Student: The target is a bacterial type 1 fimbrial protein: MNRNIAIVVALLCASSAVHAQQGTITFVGQIVQETCVVAPASNGSGDGPDFTVHLPSLSQRALDGAGKRGVAMPFHVVVGSNERPCRQHNVRARFVDAGDNNTAGRLANRGTAANVDIVVQSAQQQDINLNSNAGSLMVPINPAGVGMLGWSANYHATAAASAGSVTARLQYLLDYP

The starting minibinder is: MSSIEIQQAAARIYNKLMFAAFSANPKKAIKELLKEIKENEPEEVVKAYEEVNKDGKVLPFEEFWEKFLELAEKYQNQ

All structures and binding outcomes here are computer predictions rather than measurements.

In the first trial, is F19E/A24K/W65K predicted to weaken or strengthen binding?

Tutor: Neither; predicted binding holds steady, so the starting design remains the baseline. Binder Glu19 keeps the phenylalanine's contacts with target Ala123 and Met148, loses His76 and Gly150, and hydrogen-bonds to Gln124. Lys24 lies against target Pro140 instead of Asn142, while Lys65 gives up target Met73. The gains and losses may cancel.

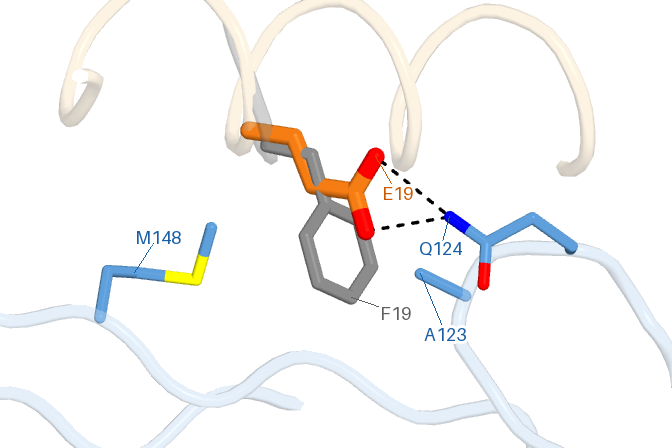
F19E near target Ala123, Gln124 and Met148, with the old binder overlaid on the new pose, the old side chain gray, the new one orange and target residues blue. The close-ups each come from a single predicted structure, whose polar contacts are dashed; the description keeps to bonds found in a majority of the models.

Student: How does A11L/W65L compare with the baseline in predicted affinity?

Tutor: It matches closely and is not kept. The larger Leu11 reaches target Pro74, Gln125 and Ser152, but Leu65 leaves target Met73. Binder Gln7 and Gln8 also slip off target Val71, so contacts seem to shift without a net gain.

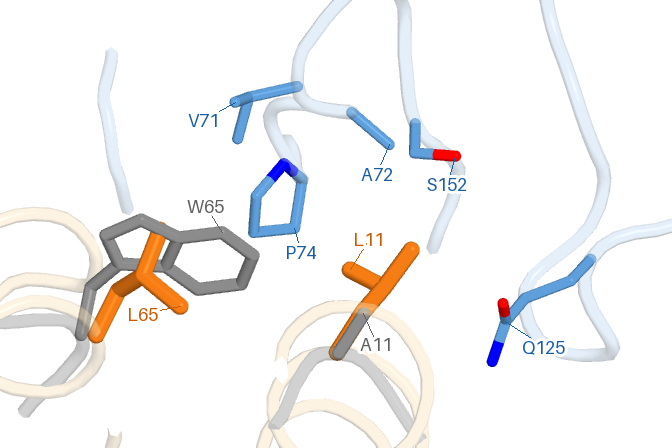
A11L/W65L near target Val71, Pro74, Gln125 and Ser152, with the old binder overlaid on the new pose.

Student: Is N15K/S23A/A24S predicted to be the better binder?

Tutor: No, it is predicted to be worse and is dropped. In the baseline, Asn15 on the binder's first helix rests on target Pro74 and hydrogen-bonds to His76, while loop residues Ser23 and Ala24 lie by target Asn142. The variant has no reliable modelled placement, so its contacts cannot explain the loss.

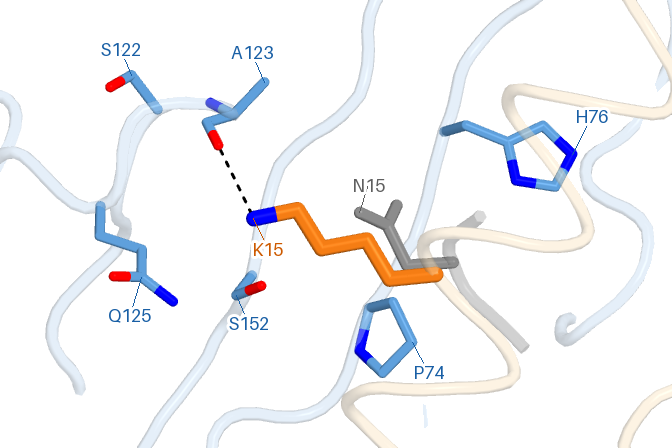
N15K with target Pro74, His76, Ala123 and Gln125.

Student: Should we expect N15G/A24K to weaken or strengthen binding?

Tutor: Expect weaker binding, again with an uncertain pose, so the baseline stands. Glycine removes the side chain that met target Pro74 and His76, and it tends to destabilize helices. Lys24 was tolerated in the first trial, which casts suspicion on Gly15 without proving it responsible.

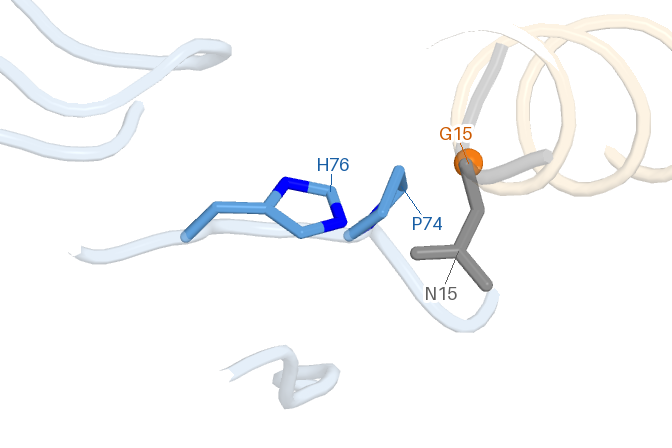
N15G beside target Pro74 and His76.

Student: Where does the predicted affinity of Q8N/N15M stand against the baseline?

Tutor: It outperforms the baseline and takes its place. Binder Asn8 keeps the glutamine's contact with target Val71 and adds hydrogen bonds to the backbone of Gly70 and Ala72. Met15 gives up the bond to target His76 but lies across Pro74, Gly150 and Trp151. This patch may suit a flexible nonpolar chain better than charged lysine or bare glycine. Binder Ile4 also gains target Leu58. Neither replacement can take the credit alone.

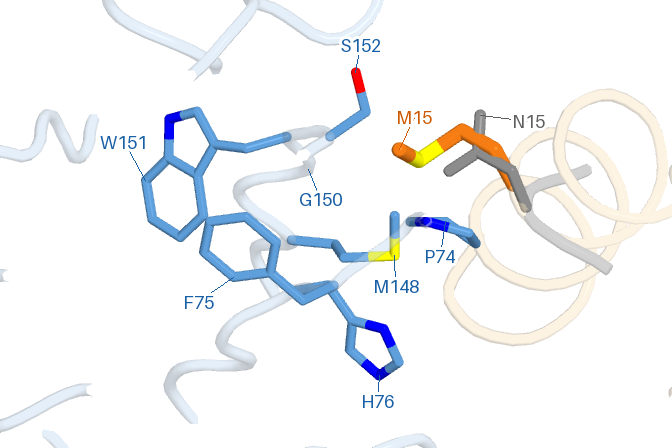
N15M among target Pro74, His76, Gly150 and Trp151.

Student: Is F19V predicted to bind better?

Tutor: Yes, and it becomes the baseline. Binder Phe19 touched target Ala123 and Met148, whereas Val19 touches only Met148, and binder Ala24 now meets target Pro143. Removing the bulky ring may let the end of the helix and the following loop settle against the target.

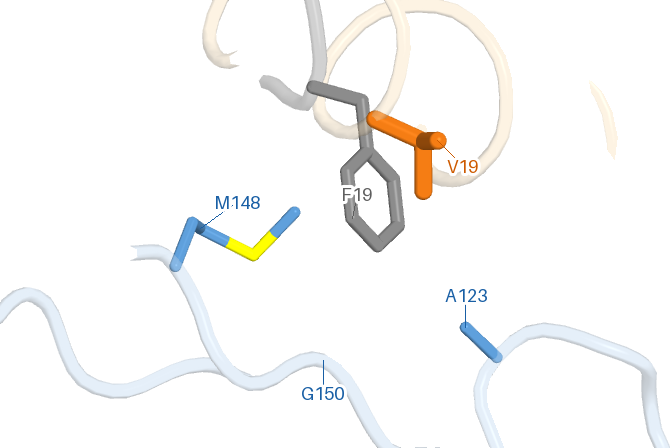
F19V with target Ala123, Met148 and Gly150.

Student: Does F61Y weaken or strengthen modelled binding?

Tutor: It weakens it, so Phe61 stays. Either ring, on the binder's fourth helix, sits against target Asn43, Met73 and Pro74, so the contacts do not explain the difference. Perhaps the added hydroxyl is costly to bury there.

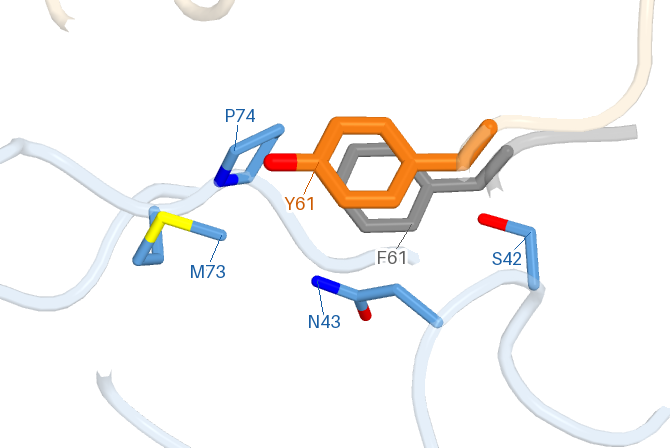
F61Y beside target Ser42, Asn43, Met73 and Pro74.

Student: How does V19M/F22Y/S23N compare in expected affinity?

Tutor: It is about level, and the baseline is unchanged. Binder Met19 touches target Met148, as valine did. Tyr22 preserves the phenylalanine's packing against target Val78, Val146 and Met148, along with its backbone hydrogen bond to Asn142. Asn23, like the serine, only grazes target Asn142.

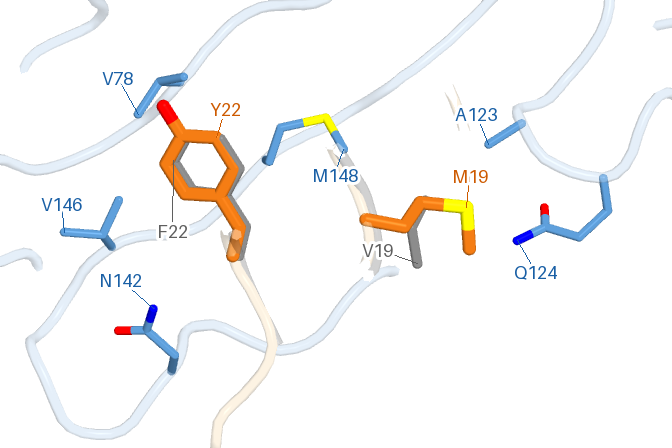
F22Y/V19M near target Val78, Asn142, Val146 and Met148.

Student: Is R12H a better binder in the predictions?

Tutor: No, it is predicted to be comparable, so Arg12 remains. The histidine rests on target Gln125, which arginine only brushed, while binder Tyr14 loses target Pro74. The positive charge at position 12 seems dispensable.

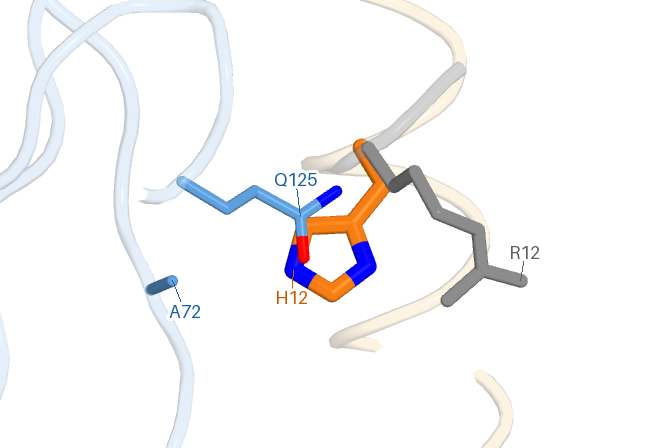
R12H with target Ala72 and Gln125.

Student: Is I4V/S23N/W65V expected to weaken or strengthen binding?

Tutor: It is expected to weaken it and is set aside. The shorter Val4 no longer reaches target Leu58, Val65 loses target Met73, and binder Asn8 stops packing against target Val71. Asn23 remains marginal. Lost nonpolar contact is a plausible cause, though earlier variants gave up Trp65 without a net penalty.

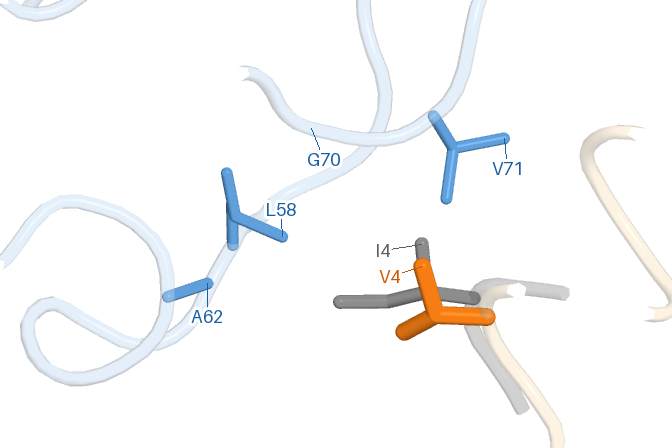
I4V near target Leu58, Ala62, Gly70 and Val71.

Student: How does R12F/A24F/F61N measure up in predicted affinity?

Tutor: It falls far short of the baseline and is discarded. Binder Phe12 meets target Gln125, and Phe24 extends the alanine's contact with target Pro143 to Pro140 and Asn142. However, the small, polar Asn61 loses target Asn43, Met73 and Pro74. Since F61Y alone hurt, position 61 is the likeliest cause, though this trial does not isolate it.

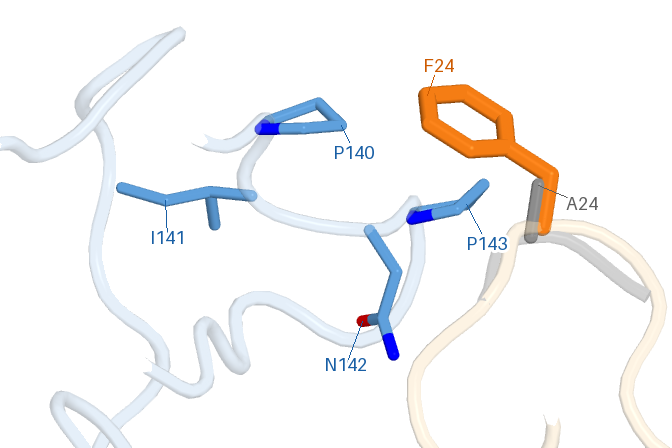
A24F beside target Pro140, Ile141, Asn142 and Pro143.

Student: Is A11M/F22L predicted to be the better binder?

Tutor: No, it is predicted to be far worse, with no dependable pose, so the baseline holds. Binder Ala11 sat against target Pro74, and Phe22 covered target Val78, Val146 and Met148. Leucine may fill that hydrophobic patch less well than a ring. Methionine could also crowd position 11, although leucine was tolerated there in an earlier setting.

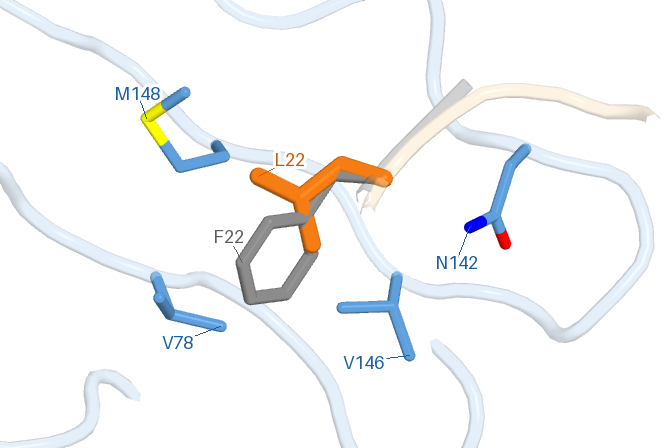
F22L near target Val78, Asn142, Val146 and Met148, with the variant overlaid on the earlier design's pose.

Student: Does M18L/F22Y/N53M weaken or strengthen predicted binding?

Tutor: It strengthens it, giving a new baseline. Binder Leu18 packs against target His76 and Met148, which methionine only skimmed. Tyr22 retains the phenylalanine's contacts, and position 53, on the third helix, makes no lasting target contact before or after. A snugger fit from the branched leucine is a reasonable guess, but it is not tested alone.

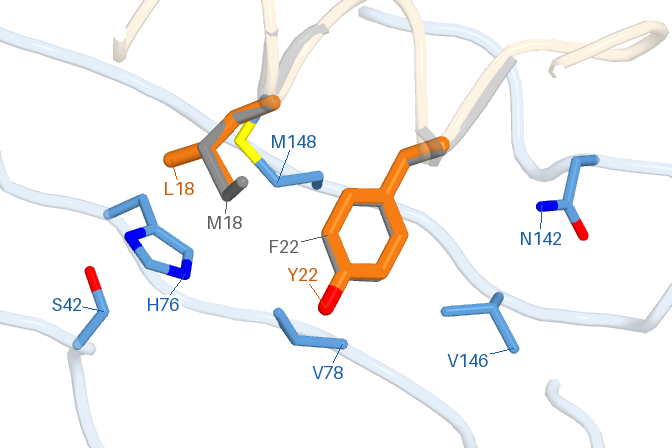
F22Y/M18L among target His76, Val78, Asn142, Val146 and Met148.

Student: How does Q7K/R12Y compare with this baseline in computed affinity?

Tutor: It comes out much the same and is not carried forward. Binder Lys7 lies against target Val71 as glutamine did, probably through its carbon chain. Tyr12 meets target Gln125, as Arg12 does in this baseline. Both positions appear tolerant.

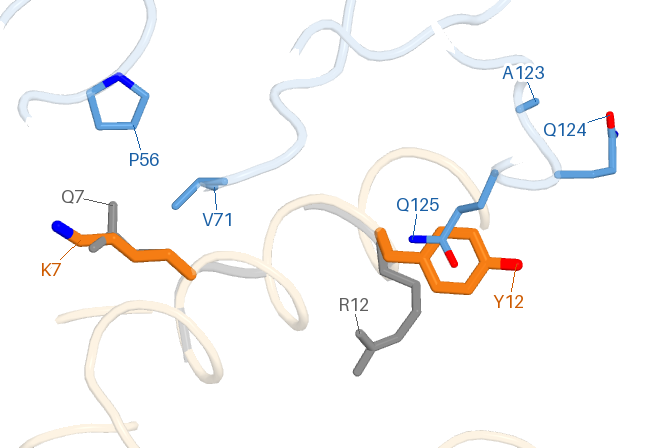
R12Y/Q7K near target Val71, Gln124 and Gln125.

Student: Is Y14M predicted to bind better?

Tutor: No, it is predicted to bind worse, so Tyr14 stays. The binder's tyrosine only brushes target Ser42 and Pro74, and methionine makes no persistent contact. So small a change hardly explains the loss; the ring may help support the binder's own structure.

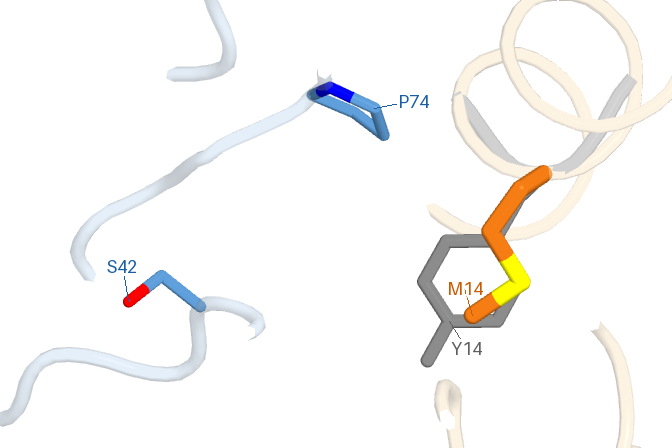
Y14M with target Ser42 and Pro74.

Student: Which design is best overall?

Tutor: The one carrying Q8N/N15M/M18L/F19V/F22Y/N53M. It is predicted to bind far better than the starting design, with a confidently modelled interface.

Its sequence is: MSSIEIQNAAARIYMKLLVAAYSANPKKAIKELLKEIKENEPEEVVKAYEEVMKDGKVLPFEEFWEKFLELAEKYQNQ

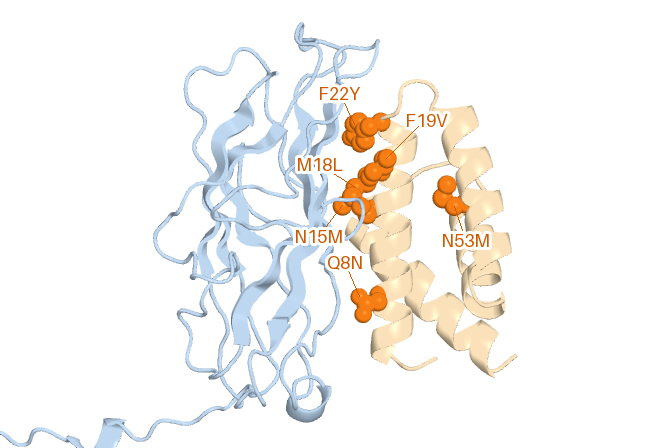
The whole final complex, with the target pale blue, the binder pale orange and side chains that differ from the start shown as orange spheres.

Student: What does this target want from a binder?

Tutor: The predictions favor a largely nonpolar helix face laid across the target's strands. At its center, binder Met15 covers target Pro74, Ala123, Gly150 and Trp151, Leu18 meets His76 and Met148, and a compact Val19 also touches Met148. Toward one end, an aromatic residue at binder position 22 covers target Val78, Val146 and Met148. Toward the other, binder Asn8 hydrogen-bonds to the backbone of target Gly70 and Ala72, and Ile4 reaches Leu58. From the fourth helix, binder Phe61 supplies a nonpolar ring against target Asn43, Met73 and Pro74.

Binder positions 7 and 12 appear to allow variety. The predictions argue against tyrosine at 61, methionine at 14 and a return to phenylalanine at 19. Less certainly, because they appear only in combinations, they also disfavor lysine or glycine at 15, valine at 4, asparagine at 61, and methionine at 11 paired with leucine at 22.